# A nanobody against a tetratricopeptide repeat protein

The binder covers a mostly helical surface of a Cellvibrionaceae tetratricopeptide repeat protein, where charged and polar side chains surround a hydrophobic patch. All structures and outcomes here come from computation and may not match real binding.

Target: MELKILIEEADRFYKLGLLSDAEGKYRKIIEKYPDYYEAWLKMGNIFIRTDQLDAAVLAYETCTAQAPEDVRCWNNLALARVKQGVHTLDNGKSKVLVGTQAYMDLDEFQVKLIKILSSE

Starting nanobody: EVQLVESGGGLVQAGGSLRLSCVASGIIVRTNVLAWYRQPPGNERDWVATITGGATLYADSVKGRFTVSRDNAKNTLYLQMNSLEPEDTATYYCWDNNNKIWGQGTLVTVSS

This is the structural model for those sequences.
Amino acid sequence: MELKILIEEADRFYKLGLLSDAEGKYRKIIEKYPDYYEAWLKMGNIFIRTDQLDAAVLAYETCTAQAPEDVRCWNNLALARVKQGVHTLDNGKSKVLVGTQAYMDLDEFQVKLIKILSSE
Amino acid sequence: EVQLVESGGGLVQAGGSLRLSCVASGIIVRTNVLAWYRQPPGNERDWVATITGGATLYADSVKGRFTVSRDNAKNTLYLQMNSLEPEDTATYYCWDNNNKIWGQGTLVTVSS
């Protein structure tokens, strides 16, 4: 009963787009029910939507550790890591001069990764 | 058999530091997703931090003061606690997300 109420509250904030509040509610769930892996899945989704990619990967890794049979945990982890790759190439591009071949090569590879994320 | 054994707790004055250890057997600390939780006296358990393959996430209340690390050669998880406050007084537990196993806990008391 208590877990069901906490889930309903967290899900309501999530559906309303109140992501900071939803995150707080899901954190309460992991404190009280540390083996309820779906709270980690939801926290990962929130971290994606708030552009906290390292936190998202950690949340999805925790999800896969607890529930290695849940395809959602693995698929979301893989996508989060591809998004980290896009950010890595942003960093690489910032270290070279615009218009150089190095910049263009990094950009070309980044476009390929972005296409993978959009072609799901 | 999976076992997690915490140590390093004790009495410390506010502002002080402690390092807790969680020695694991039956699992590989390098590969498992491990966490620290704490239970203040007479209160519900709080999540402190979770560490994965190379990332760590902290509760807001400990961020910047606590650091989780691993020693893979010793198969040990650490919690470095700095700038301790009386509110950090609790029994600290190691948790393995993969096997869903707790350690026995180690008591930290922070006096004002």

Numbering runs sequentially along each chain, without an antibody scheme. Each candidate makes substitutions in the nanobody and is compared with the best design so far, initially the starting one.

## Candidate 1

Q: G53 in CDR2 grazes the target's E61. Is predicted binding impaired by G53S?

A: Not at all; it's enhanced, and G53S is kept. Serine also only grazes E61, so contacts don't explain the gain. It may steady the loop, being less flexible than glycine.

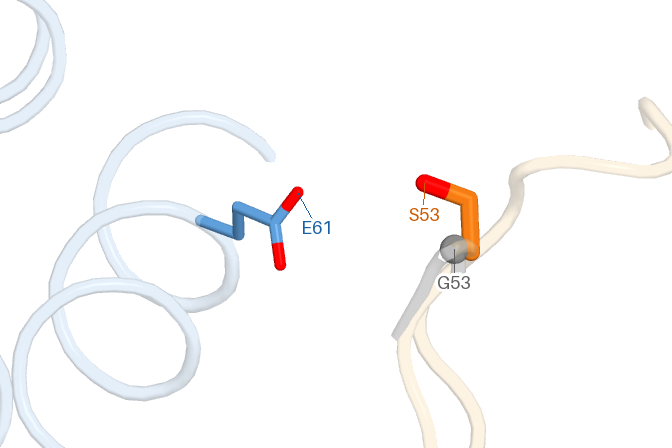
G53S beside the target's E61, with the old side chain gray, the new one orange and target residues blue. These views use one predicted model apiece and draw its polar contacts as dashes; the text counts only contacts that most of the models share.

## Candidate 2

Q: T52 in CDR2 rests against the target's L58 and E61 and hydrogen-bonds to E61. Which way does T52V move predicted binding?

A: Sharply downward, with no reliable bound arrangement. Valine has nearly threonine's shape but no hydroxyl, so the hydrogen bond to the carboxylate is probably what matters.

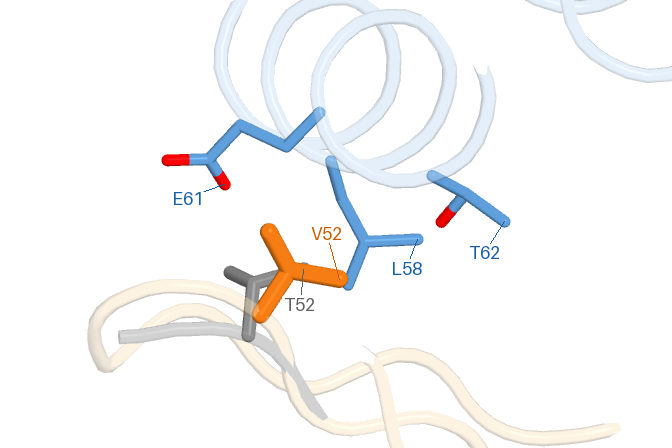
T52V overlaid on the earlier pose, with target residues L58, E61 and T62.

## Candidate 3

Q: In CDR3, N98 touches the target's A65, while K100 lies against the target's Q66 and hydrogen-bonds to its backbone. Is N98S/K100M predicted to bind worse than the best design so far?

A: Yes, far worse, and the complex becomes uncertain. Methionine lacks lysine's charged amine, and serine has less reach than asparagine. Either change could be responsible.

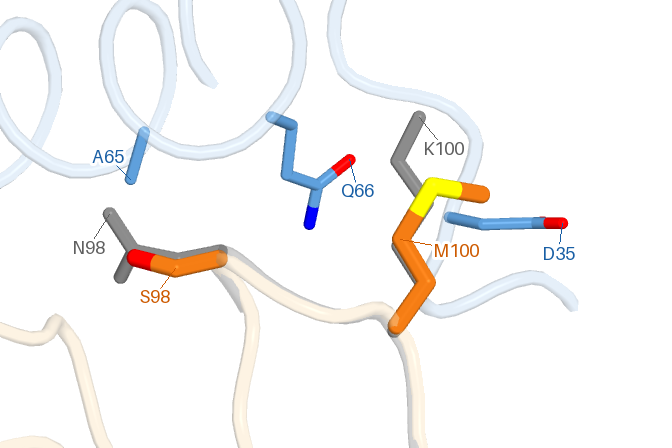
N98S/K100M overlaid on the earlier pose, with target residues D35, A65 and Q66.

## Candidate 4

Q: G54 in CDR2 has no lasting contact with the target. Does G54S improve predicted binding, or is it a liability?

A: It improves it, and joins G53S in the best design so far. The new serine hydrogen-bonds to the target's E61. A further small donor for that carboxylate is the likely benefit.

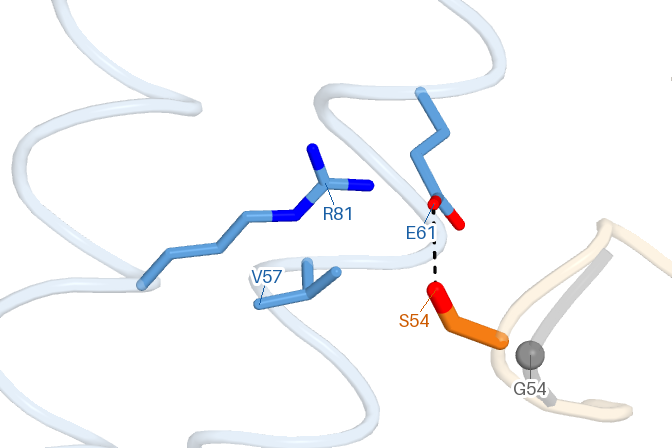
G54S with target residues V57, E61 and R81.

## Candidate 5

Q: Neither V29 nor T31 in CDR1 touches the target consistently. Is modelled binding impaired by V29I/T31N?

A: Yes, impaired, so the pair is dropped. The new residues make no consistent contact either, leaving the loss unexplained, though an indirect effect on loop shape is possible.

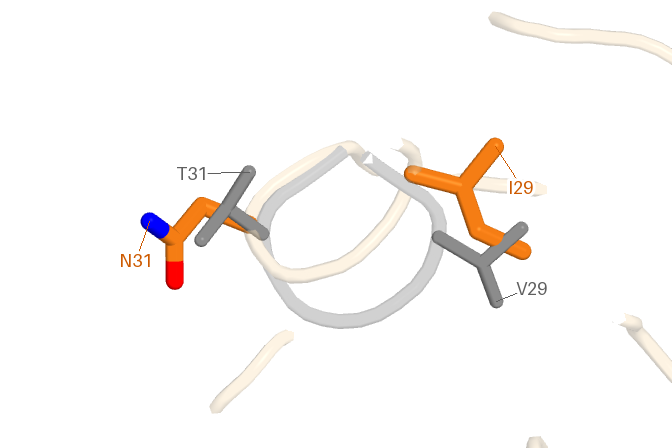
V29I/T31N, with no target residue near enough to be drawn.

## Candidate 6

Q: V33 in CDR1 sits against the target's T62 and A65. N97 in CDR3 touches the target's T62 and Q66, hydrogen-bonding to the latter. In which direction does V33F/N97L shift predicted binding?

A: Steeply downward; the nanobody has no dependable placement. Phenylalanine may crowd the helix, and leucine cannot make asparagine's side-chain hydrogen bonds. This candidate cannot separate the two effects.

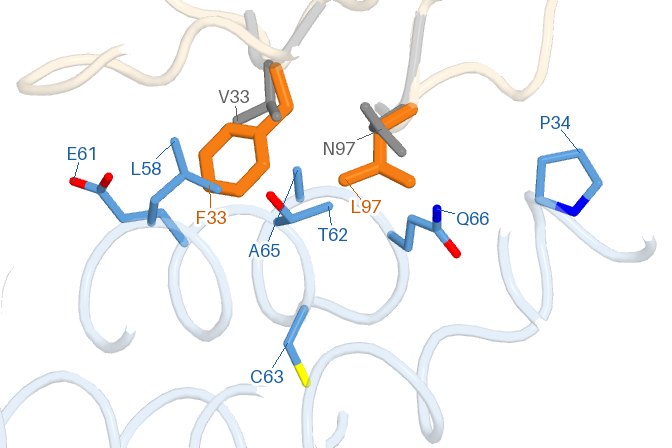
V33F/N97L overlaid on the earlier pose, with target residues including T62, A65 and Q66.

## Candidate 7

Q: In CDR2, S53 now hydrogen-bonds to the target's E61, and L57 nestles against the target's F47 and L58. Is S53V/L57I expected to be a worse binder than the best design so far?

A: Yes, much worse, with no convincing complex. Valine removes a hydroxyl from E61's reach, while isoleucine branches closer to the backbone than leucine and may fit the hydrophobic patch poorly. Either or both could matter.

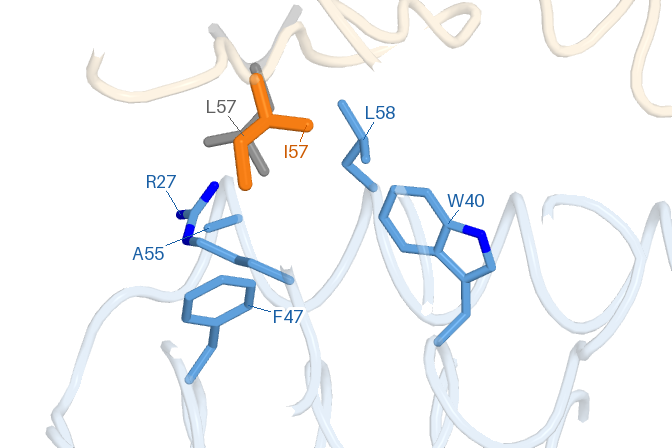
L57I with target residues including W40, F47 and L58.

## Candidate 8

Q: T50 in CDR2 leans on the target's L58, and N98 in CDR3 on the target's A65. Does T50I/N98I help predicted binding, or is it a liability?

A: It's a severe liability, and the binding geometry becomes unclear. Both substitutions replace a small polar residue with a larger greasy one. Hydrophobic neighbours apparently aren't enough to make that work, though the blame cannot be divided.

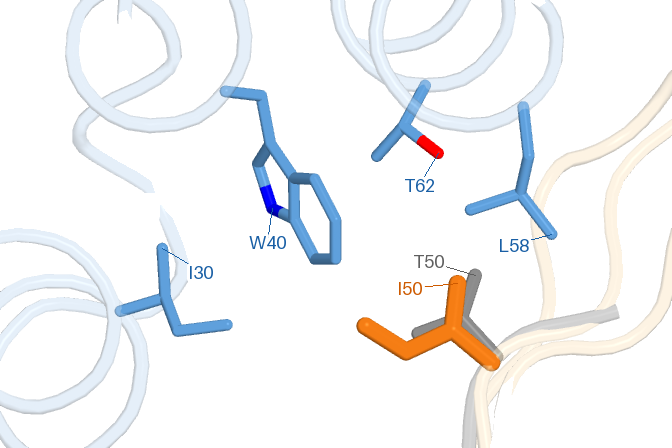
T50I overlaid on the earlier pose, with target residues I30, W40, L58 and T62.

## Candidate 9

Q: In CDR3, W95 lies against the target's P34 and D35, and N98 against its A65. Is computed binding impaired by W95R/N98M?

A: Yes, badly, with no trustworthy pose. Arginine could in principle pair with D35, but it gives up a broad ring well suited to covering proline. The accompanying methionine prevents a verdict on either position alone.

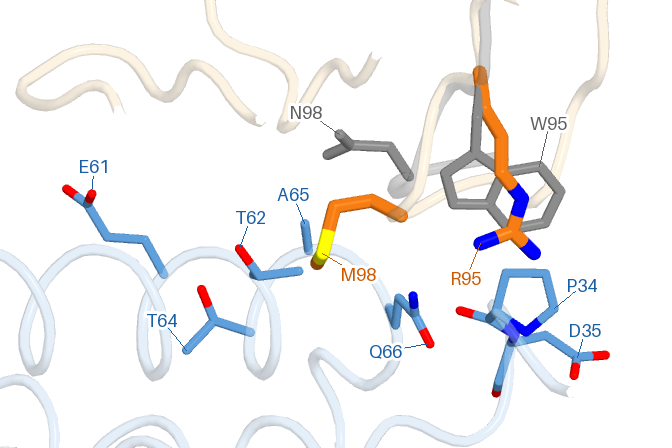
W95R/N98M overlaid on the earlier pose, with target residues including P34, D35 and A65.

## Candidate 10

Q: S54 in CDR2 hydrogen-bonds to the target's E61. Which way does predicted binding go with S54Y?

A: Downward, so serine stays. Tyrosine reaches the target's V57 and Q84 and hydrogen-bonds to Q84, but the bonds to E61 from both binder positions 53 and 54 disappear. The new contacts seem not to repay that loss.

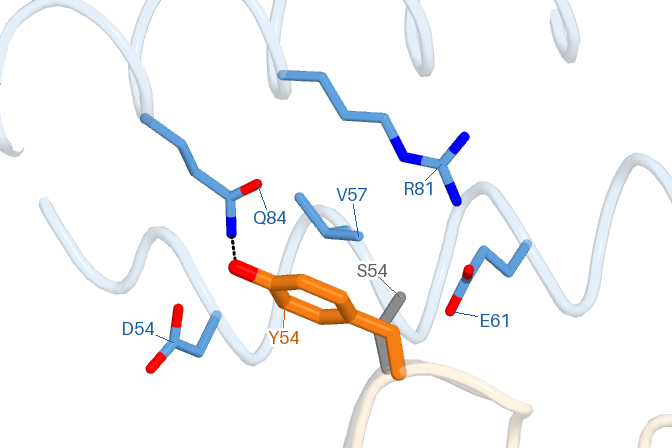
S54Y with target residues including V57, E61 and Q84.

## Candidate 11

Q: T50 in CDR2 touches the target's L58. Is T50R worse at binding, as modelled, than the best design so far?

A: Yes, far worse, and no clear complex emerges. A long, charged side chain probably finds little room beside this hydrophobic patch. Limited space would also fit the earlier result involving T50I.

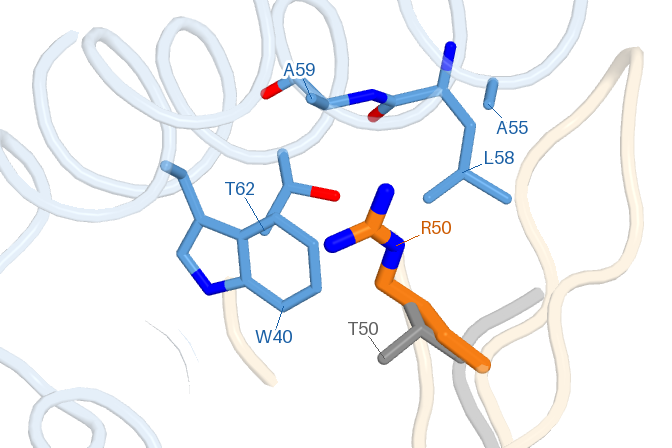
T50R overlaid on the earlier pose, with target residues including W40, L58 and T62.

## Candidate 12

Q: N98 in CDR3 rests on the target's A65. Does N98W improve expected binding, or count against it?

A: It counts heavily against it, leaving the pose in doubt. With no second substitution, the loss belongs to position 98. Asparagine's compact polar shape may suit the loop and the neighbouring helix in a way tryptophan cannot.

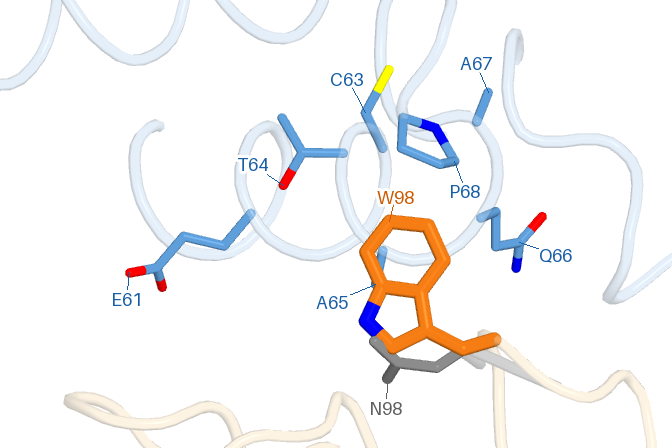
N98W overlaid on the earlier pose, with target residues including A65, Q66 and P68.

## Candidate 13

Q: V33 in CDR1 contacts the target's T62 and A65, and S54 in CDR2 hydrogen-bonds to its E61. Is predicted binding impaired by V33F/S54Y?

A: Yes, greatly, and the nanobody has no settled position. S54Y alone cost less and retained a pose, so V33F appears to add harm of its own, plausibly by crowding the helix.

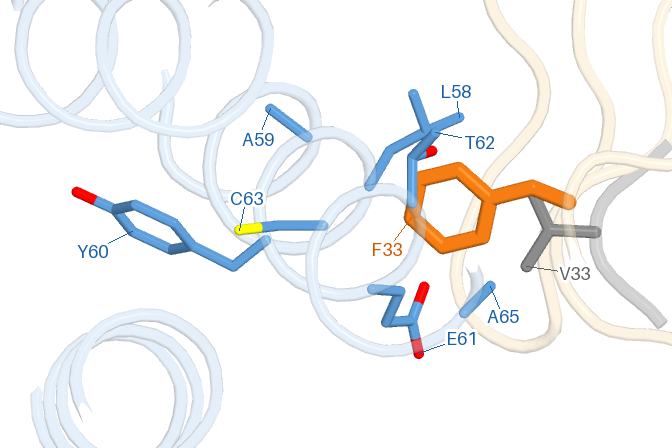
V33F overlaid on the earlier pose, with target residues including E61, T62 and A65.

## Candidate 14

Q: N98 in CDR3 contacts the target's A65. In which direction does N98F move computed binding?

A: Far downward, without a credible bound structure. Both aromatics now do poorly here on their own. The serine, isoleucine and methionine candidates also did poorly, albeit with other substitutions, so the preference may be for asparagine itself and not merely a small residue.

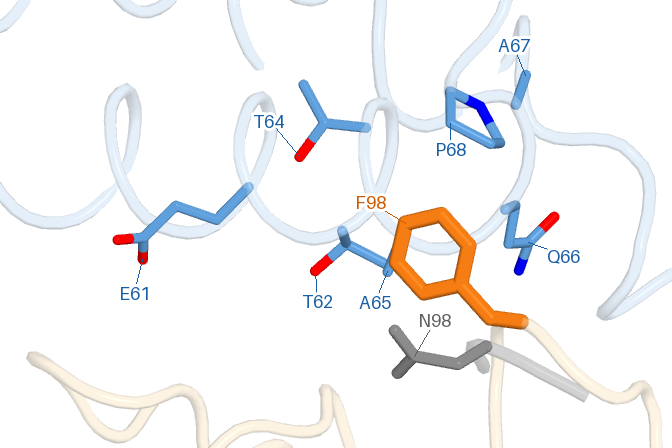
N98F overlaid on the earlier pose, with target residues including A65, Q66 and P68.

## Candidate 15

Q: The binder's A55 in CDR2 touches the target's L58, while N99 in CDR3 has no steady contact. Is A55G/N99R predicted to bind worse than the best design so far?

A: No, it's better, and both substitutions are kept. G55 only brushes L58, and R99 makes no steady contact. Elsewhere, the binder's L57 gains contact with the target's W40, while T50 loses its contact with L58. CDR2 may have resettled favorably, but neither substitution can be credited alone.

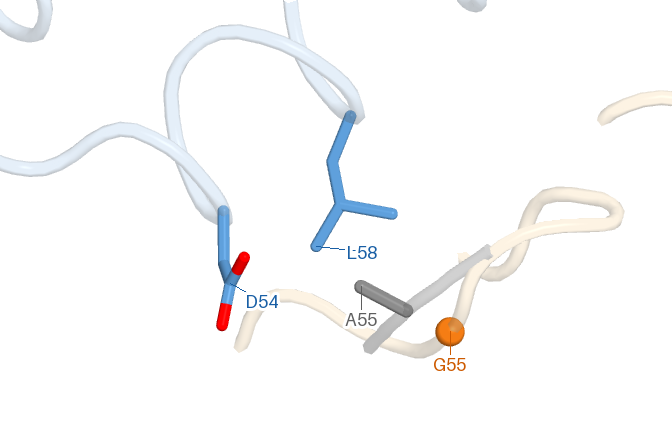
A55G with target residues D54 and L58.

## Candidate 16

Q: K100 in CDR3 lies against the target's D35 and Q66 and hydrogen-bonds to the Q66 backbone. Does K100E improve predicted binding, or is it a liability?

A: It's a liability, so lysine stays. Glutamate still touches D35 but loses the Q66 contacts and brings two negative charges together. Repulsion and the missing hydrogen bond likely both contribute; the earlier methionine also lacked lysine's amine.

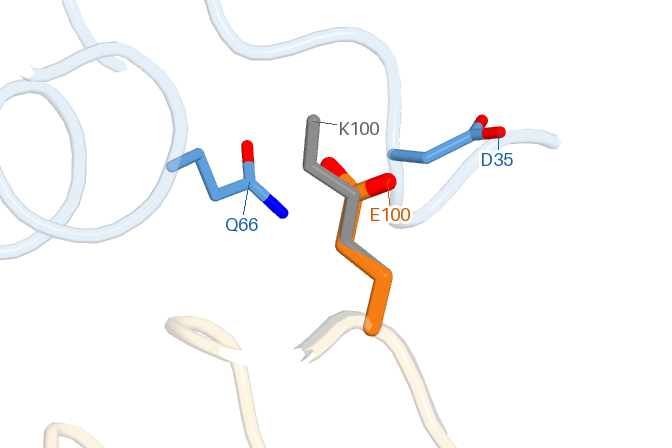
K100E with target residues D35 and Q66.

## What this target wants

The best design overall is candidate 15, carrying G53S/G54S/A55G/N99R. It has a confidently modelled interface and is predicted to bind far better than the starting nanobody.

Final nanobody: EVQLVESGGGLVQAGGSLRLSCVASGIIVRTNVLAWYRQPPGNERDWVATITSSGTLYADSVKGRFTVSRDNAKNTLYLQMNSLEPEDTATYYCWDNNRKIWGQGTLVTVSS

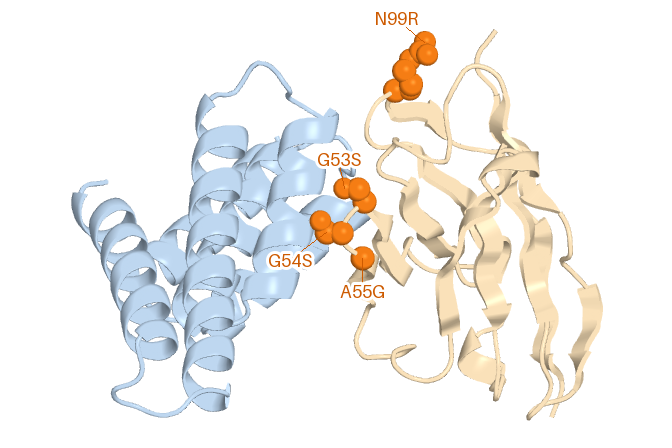
The final complex, with the target pale blue, the binder pale orange and side chains that differ from the start as orange spheres.

The predictions favor small hydroxyl side chains around the target's E61, supplied by the binder's T52, S53 and S54. Beside them, the binder's L57 covers the hydrophobic patch of target residues W40, F47, A55 and L58. The binder's G55 and R99 are favored as a pair.

Along the target's T62, A65 and Q66, the models favor compact residues: the binder's V33, N97 and N98. They also favor lysine at binder position 100, which offers positive charge near the target's D35 and a hydrogen bond to the Q66 backbone.

The binder's W95 and W102 cover the target's P34, and W47 lies across the target's R27, I30, E31 and W40. The binder's E44 forms a salt bridge with the target's K32, and R45 hydrogen-bonds to the nearby backbone. None of these was tested alone.

The predictions argue against removing hydroxyls near the target's E61, adding bulk at binder positions 33, 50, 54 or 98, and placing a negative charge beside the target's D35.